# Designing a nanobody against a DUF4180 protein

The target is a DUF4180 domain-containing protein from Bacteroidota. The site lies on helices and mixes hydrophobic side chains with several acidic residues and a lysine.

Target sequence: MKFEVKIEEIKGREVGEIQSPNILVNNLDDGLDLLGDIYYQGIEVLIMQEKNFHPTFFDLSNGTAGEILQKFSNFRMCLIIVCDFSNFTKKSMKDFIRESNKGDLINFVQSLEEAEHRV

Starting nanobody: EVQLVESGGGVVQPGRSLRLSCAASGFVIELARMHWVRQAPGKGLEWIGNINGFGETNYNPSLKSLVTISRDDSTNTLYLQMNSLRAEDTAIYYCARGPGFGGSSYTYTLDLAYWGKGTLVTVSS

The predicted pose of the binder on its target:
Amino acid sequence: MKFEVKIEEIKGREVGEIQSPNILVNNLDDGLDLLGDIYYQGIEVLIMQEKNFHPTFFDLSNGTAGEILQKFSNFRMCLIIVCDFSNFTKKSMKDFIRESNKGDLINFVQSLEEAEHRV
Amino acid sequence: EVQLVESGGGVVQPGRSLRLSCAASGFVIELARMHWVRQAPGKGLEWIGNINGFGETNYNPSLKSLVTISRDDSTNTLYLQMNSLRAEDTAIYYCARGPGFGGSSYTYTLDLAYWGKGTLVTVSS
């Protein structure tokens, strides 16, 4: 998987922002590749955009998001997804965003500025 | 430092089963796609299969009924179970770290970045 990451230190943490307009996570294997690549670069917080995920990622019924995000959590990789909340009309996804945002490992925000403040 | 050490090879009679191990250090196999590859005397490399961190496996169709790949994340060890061994299964067996199946990042190449030294399996009566 080929992509560029803008790396900077924010609040004493190594933060990586994905600089690709492309879908990087199509399936479970892509999620593992991404996690591994970022983990071994020493990045502690990863910022991505909604467009970096295949649209079906956010359909929680297929299990893909749950499996990948559990791996991120297991490896203590913080992930912040910049997305337009109006794109998520299903209750399951709205509930998932709300519950995730109560913690600090997996967060959904509506702008890059909000992502940087959330670090 | 990344290291892969295969073990469990030896001389076995046709029809028997054998389990090979691959001890990994310097990285976490749960975050990698792990492969088994073999090379028979005088032949090219033959891909056997792989396994990812979610336990999903893919196998060479010609070997699928004879082999099973598994892993133990707590010991960072990869396994290859081989059944009903035949003389043509005589080969050096390698484990390797590299890209897996799926997505745009997949490459099914034998240019895998890290290889073990191999373990010899000889199937002979």

All the structures and binding effects here come from computation, and none has been measured. Residues are numbered sequentially along each chain, not by an antibody scheme.

In the starting model, the binder engages through CDR1 and CDR2. These loops cover a hydrophobic surface that includes target Leu28, Leu32, Leu35 and Phe75, and form salt bridges to target Asp29 and Lys71. Each round is compared with the parent sequence, meaning the best design so far.

## Round 1: E30M and F54W

Together, E30M and F54W give a predicted loss. In the parent sequence, binder Glu30 forms a salt bridge with target Lys71, while binder Phe54 rests against target Leu28, Leu32, Glu67, Ile68 and Lys71. The variant cannot be placed reliably. Methionine removes the charge and tryptophan adds bulk, so either could be responsible.

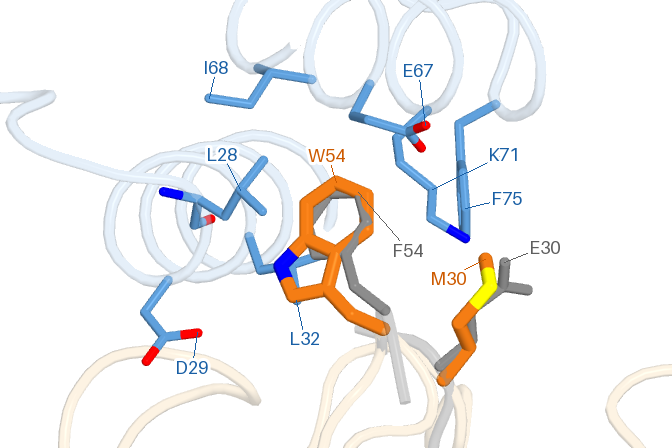
E30M and F54W near target Leu28, Leu32, Lys71 and Phe75, with old side chains in gray, new ones in orange and target residues in blue. Here and below, any dashes link polar atoms that lie close in one sampled model; some don't hold up in repeat predictions, and the text doesn't count them.

## Round 2: G103N

G103N, in CDR3, leaves predicted affinity about the same. The glycine has no steady contact, and the asparagine only grazes target Met1 and Asp33. Meanwhile, binder Asn52 loses its contact with target Leu32. The change is not kept.

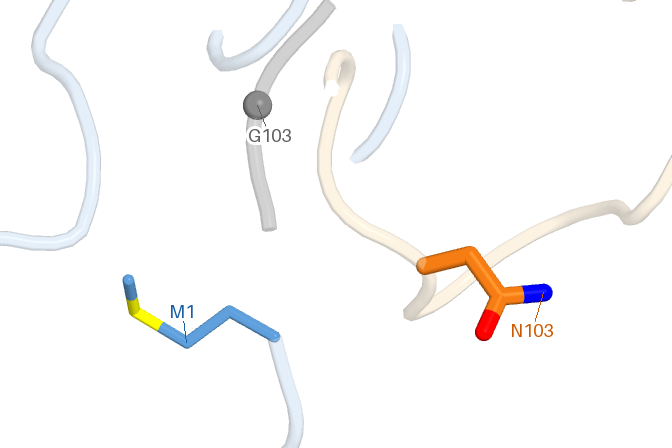
G103N near target Met1, with the old binder laid onto the new pose.

## Round 3: E30W and R33N

The pair E30W and R33N underperforms in silico. It removes the charges behind the salt bridges from binder Glu30 to target Lys71 and from binder Arg33 to target Asp29, and no dependable binding arrangement emerges. Lost charge pairing is a plausible cause, though the two changes cannot be judged separately.

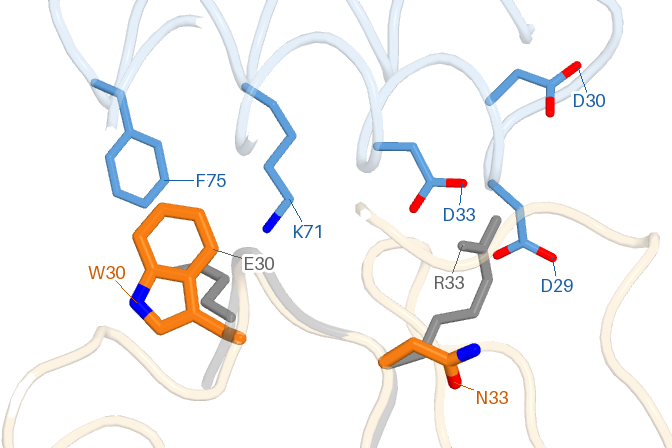
E30W and R33N laid onto the earlier pose, near target Asp29, Lys71 and Phe75.

## Round 4: L31Y

With L31Y, predicted affinity decreases. Binder Leu31, in CDR1, nestles among target Leu35, Gly36, Tyr39 and Phe75. The tyrosine variant has no trustworthy modelled position, but a larger, flat ring with a hydroxyl may fit poorly in a space that suits leucine.

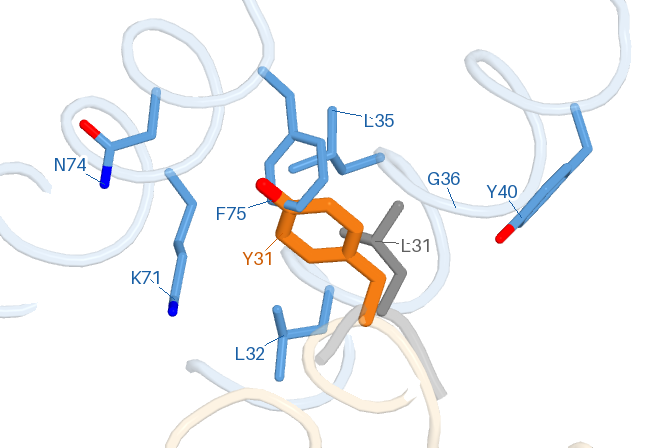
L31Y laid onto the earlier pose, near target Leu35, Gly36, Tyr40 and Phe75.

## Round 5: L31Q

L31Q comes out behind in the prediction. Glutamine is closer to leucine in size, but would put a polar amide against target Leu35, Tyr39 and Phe75. Burying an amide without hydrogen-bond partners is costly, which may explain the result, although the complex is too uncertain to show it.

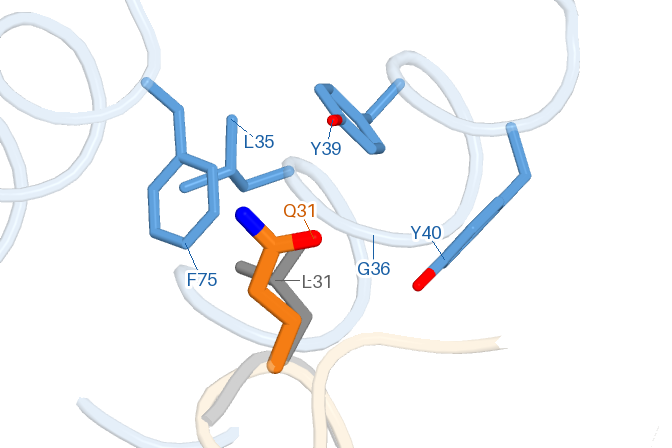
L31Q laid onto the earlier pose, near target Leu35, Tyr39 and Phe75.

## Round 6: P99E

P99E gives a predicted gain and joins the parent sequence. Neither proline nor glutamate makes a steady target contact from this CDR3 position, and binder Leu31 loses its contact with target Gly36, so these contacts do not explain the gain.

Replacing a rigid proline may let the loop settle differently. Consistent with that, the new parent sequence has backbone hydrogen bonds from binder Phe101, Gly102 and Gly103 to target Asp33.

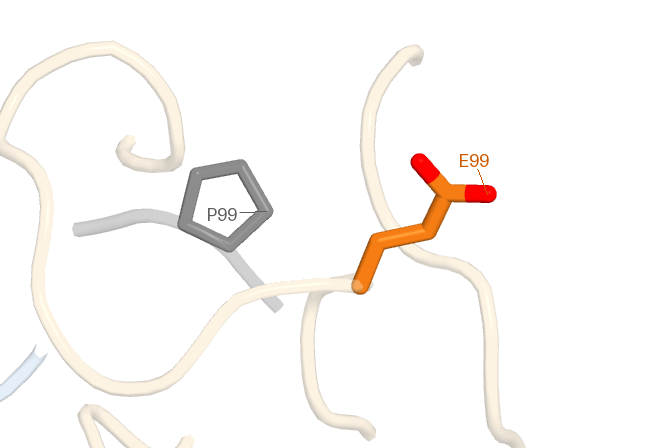
P99E with the old binder laid onto the new pose and no target residue close enough to draw.

## Round 7: G53Y

G53Y brings a large predicted loss. Binder Gly53, in CDR2, hydrogen-bonds through its backbone to target Lys71, whereas the variant finds no convincing placement. Glycine probably permits a close approach or a backbone shape that tyrosine cannot match.

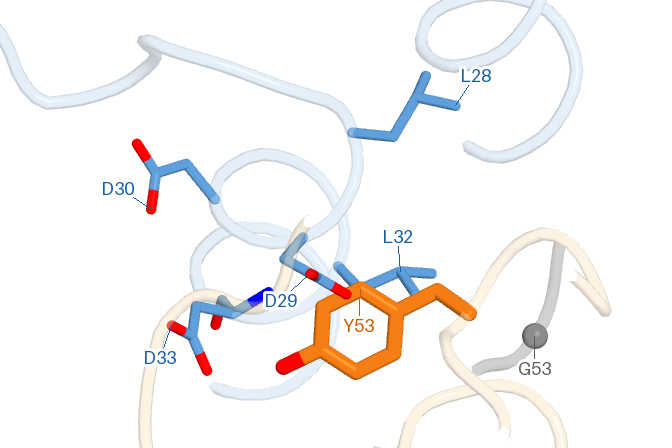
G53Y laid onto the earlier pose, near target Leu28, Asp29, Leu32 and Asp33.

## Round 8: L31W

L31W is predicted to be very harmful. Binder Leu31 now lies against target Leu35, Tyr39, Tyr40 and Phe75, and no reliable contacts can be assigned to its replacement. Taken with tyrosine and glutamine, tryptophan suggests that this spot needs both hydrophobicity and moderate size.

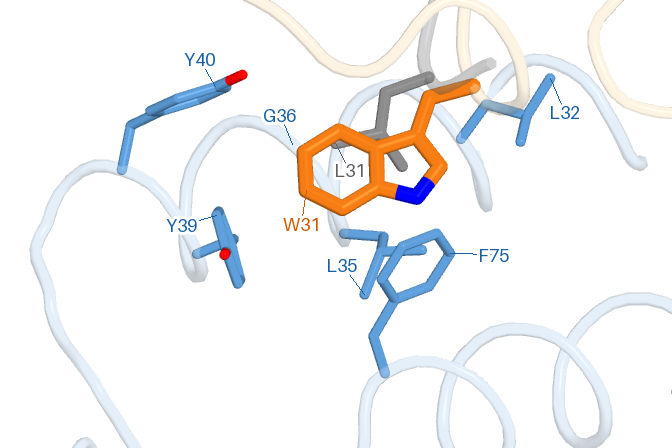
L31W among target Leu35, Tyr39, Tyr40 and Phe75.

## Round 9: F54L

After F54L, predicted affinity decreases sharply. The binder's CDR2 phenylalanine spans target Leu28, Leu32, Glu67, Ile68 and Lys71, and with leucine the binding mode becomes uncertain. Leucine is still hydrophobic, but probably covers too little of this patch.

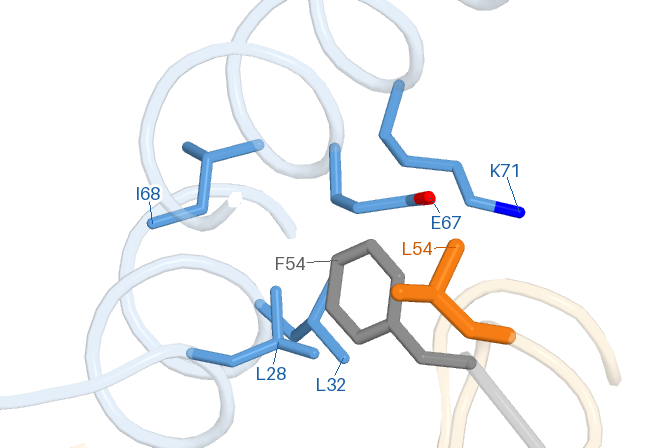
F54L beside target Leu28, Leu32, Glu67, Ile68 and Lys71.

## Round 10: F54I

F54I falls far behind in the prediction. Isoleucine offers a smaller, branched side chain to the same target patch, and again no clear complex results. Both aliphatic replacements point to a preference for the flat phenyl ring. Tryptophan appears only in a paired change, so its own effect is unknown.

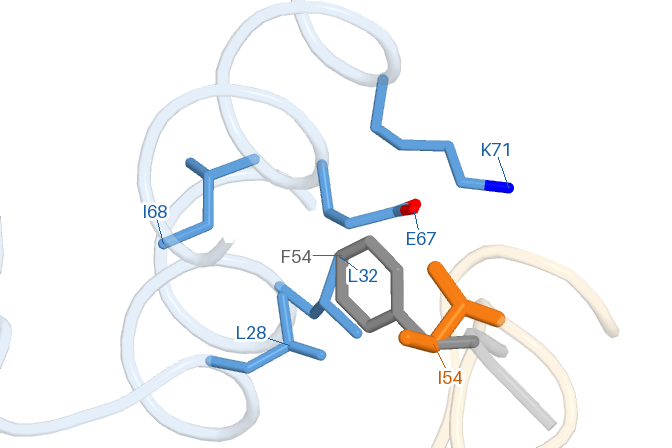
F54I beside target Leu28, Leu32, Glu67, Ile68 and Lys71.

## Round 11: N52D and G100Y

Combining N52D with G100Y produces a large predicted loss. Binder Asn52 hydrogen-bonds to target Asp29 and touches target Leu32, while binder Gly100 only brushes target Asp33. The variant's position is unresolved. The new aspartate could repel target Asp29, and the tyrosine could distort CDR3, but neither is tested alone.

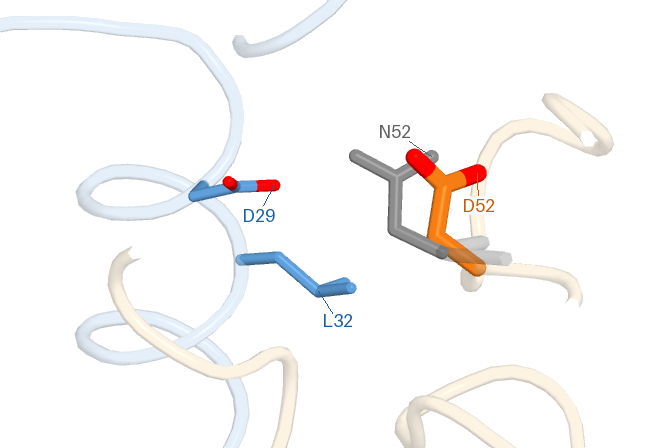
N52D next to target Asp29 and Leu32.

## Round 12: F27N

F27N underperforms by a wide margin in silico and leaves the complex poorly defined. Binder Phe27 makes only glancing contact with target Tyr40, too little to explain the loss. Its ring may instead support the shape of CDR1 from within the nanobody.

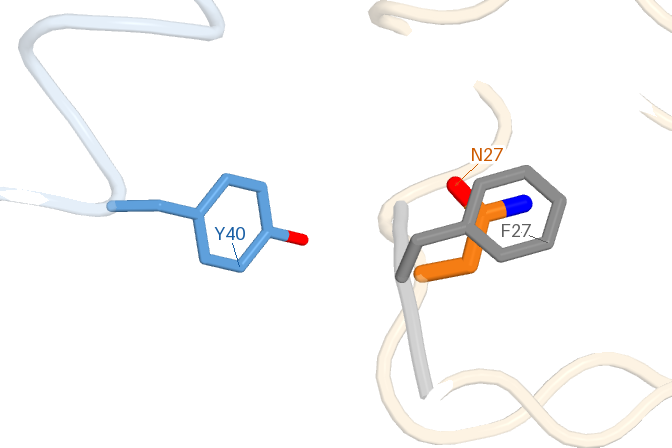
F27N near target Tyr40.

## Round 13: E30D and G102Y

E30D plus G102Y lowers predicted affinity steeply. Binder Glu30 pairs with target Lys71 and leans on target Phe75, and the backbone of binder Gly102 bonds to target Asp33. The variant cannot be positioned with confidence. Aspartate keeps the charge but may lack the reach, while tyrosine may crowd the loop; either or both could matter.

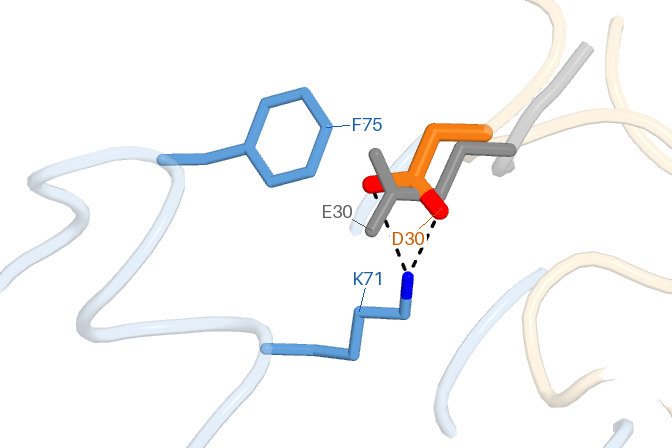
E30D near target Lys71 and Phe75.

## Round 14: G103N

G103N, now made alongside Glu99 in the binder, outperforms the parent sequence in silico and is kept. The asparagine retains glycine's backbone hydrogen bond to target Asp33, adds a side-chain bond to it, and fits against target Asp29, Leu32 and Asp33. An amide suits this acidic stretch because it donates hydrogen bonds without adding negative charge.

Binder Ser104 gains a backbone bond to target Asp33 as binder Phe101 and Gly102 lose theirs, and binder Leu31 regains target Gly36. The contrast with round 2 suggests that P99E positions the loop where asparagine can be useful.

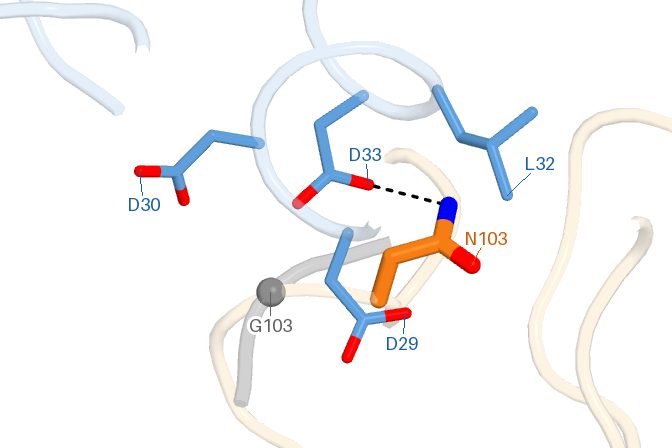
G103N beside target Asp29, Asp30, Leu32 and Asp33.

## Round 15: N58D and F101M

N58D with F101M comes out ahead in the prediction, and both are carried forward. Binder position 58, in CDR2, has no steady target contact before or after. Binder Met101 keeps phenylalanine's contacts with target Gly36 and Tyr40 and also reaches target Asp33. Its flexible chain may follow the helix more closely, but an indirect contribution from N58D cannot be excluded.

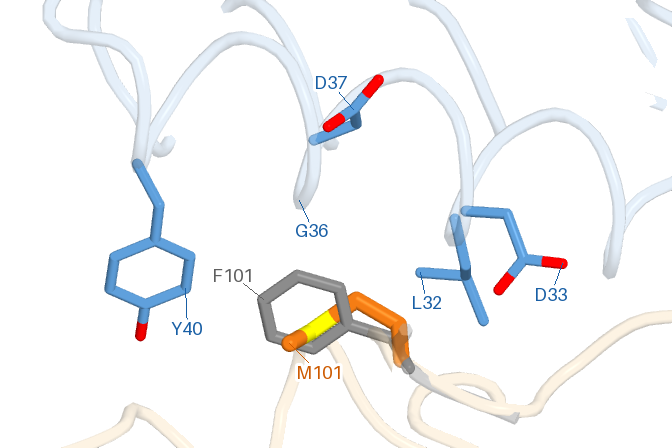
F101M near target Asp33, Gly36 and Tyr40.

## What this target wants from a binder

The best design overall: EVQLVESGGGVVQPGRSLRLSCAASGFVIELARMHWVRQAPGKGLEWIGNINGFGETDYNPSLKSLVTISRDDSTNTLYLQMNSLRAEDTAIYYCARGEGMGNSSYTYTLDLAYWGKGTLVTVSS

It carries N58D, P99E, F101M and G103N and shows a large predicted gain over the start, with moderate confidence in the modelled interface.

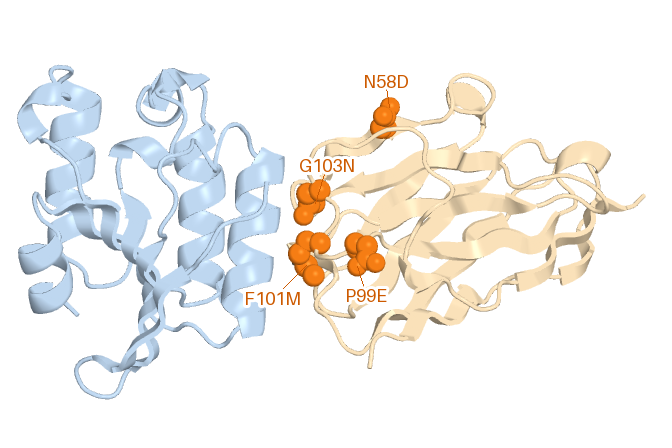
The whole final complex, with the target in pale blue, the binder in pale orange and side chains that differ from the start as orange spheres.

The predictions favor preserving the binder's CDR1 and CDR2 core: a medium-sized hydrophobic Leu31 against target Leu35, Tyr39 and Phe75, an aromatic Phe54 over target Leu28, Leu32 and Ile68, and a small Gly53 beside target Lys71. They also favor keeping binder Phe27, despite its slight contact. Binder Glu30 complements target Lys71, and binder Arg33 and Asn52 complement target Asp29, although the evidence for these comes only from paired changes.

The room for predicted improvement lies mainly in CDR3, around target Asp33. There the favored binder has glutamate in place of proline at 99, a hydrogen-bonding asparagine at 103, and a flexible methionine at 101, accompanied by Asp58 in CDR2. The predictions argue against aromatic or polar replacements at binder position 31, bulk at 53, aliphatic side chains at 54 and, less certainly, a negative charge facing target Asp29.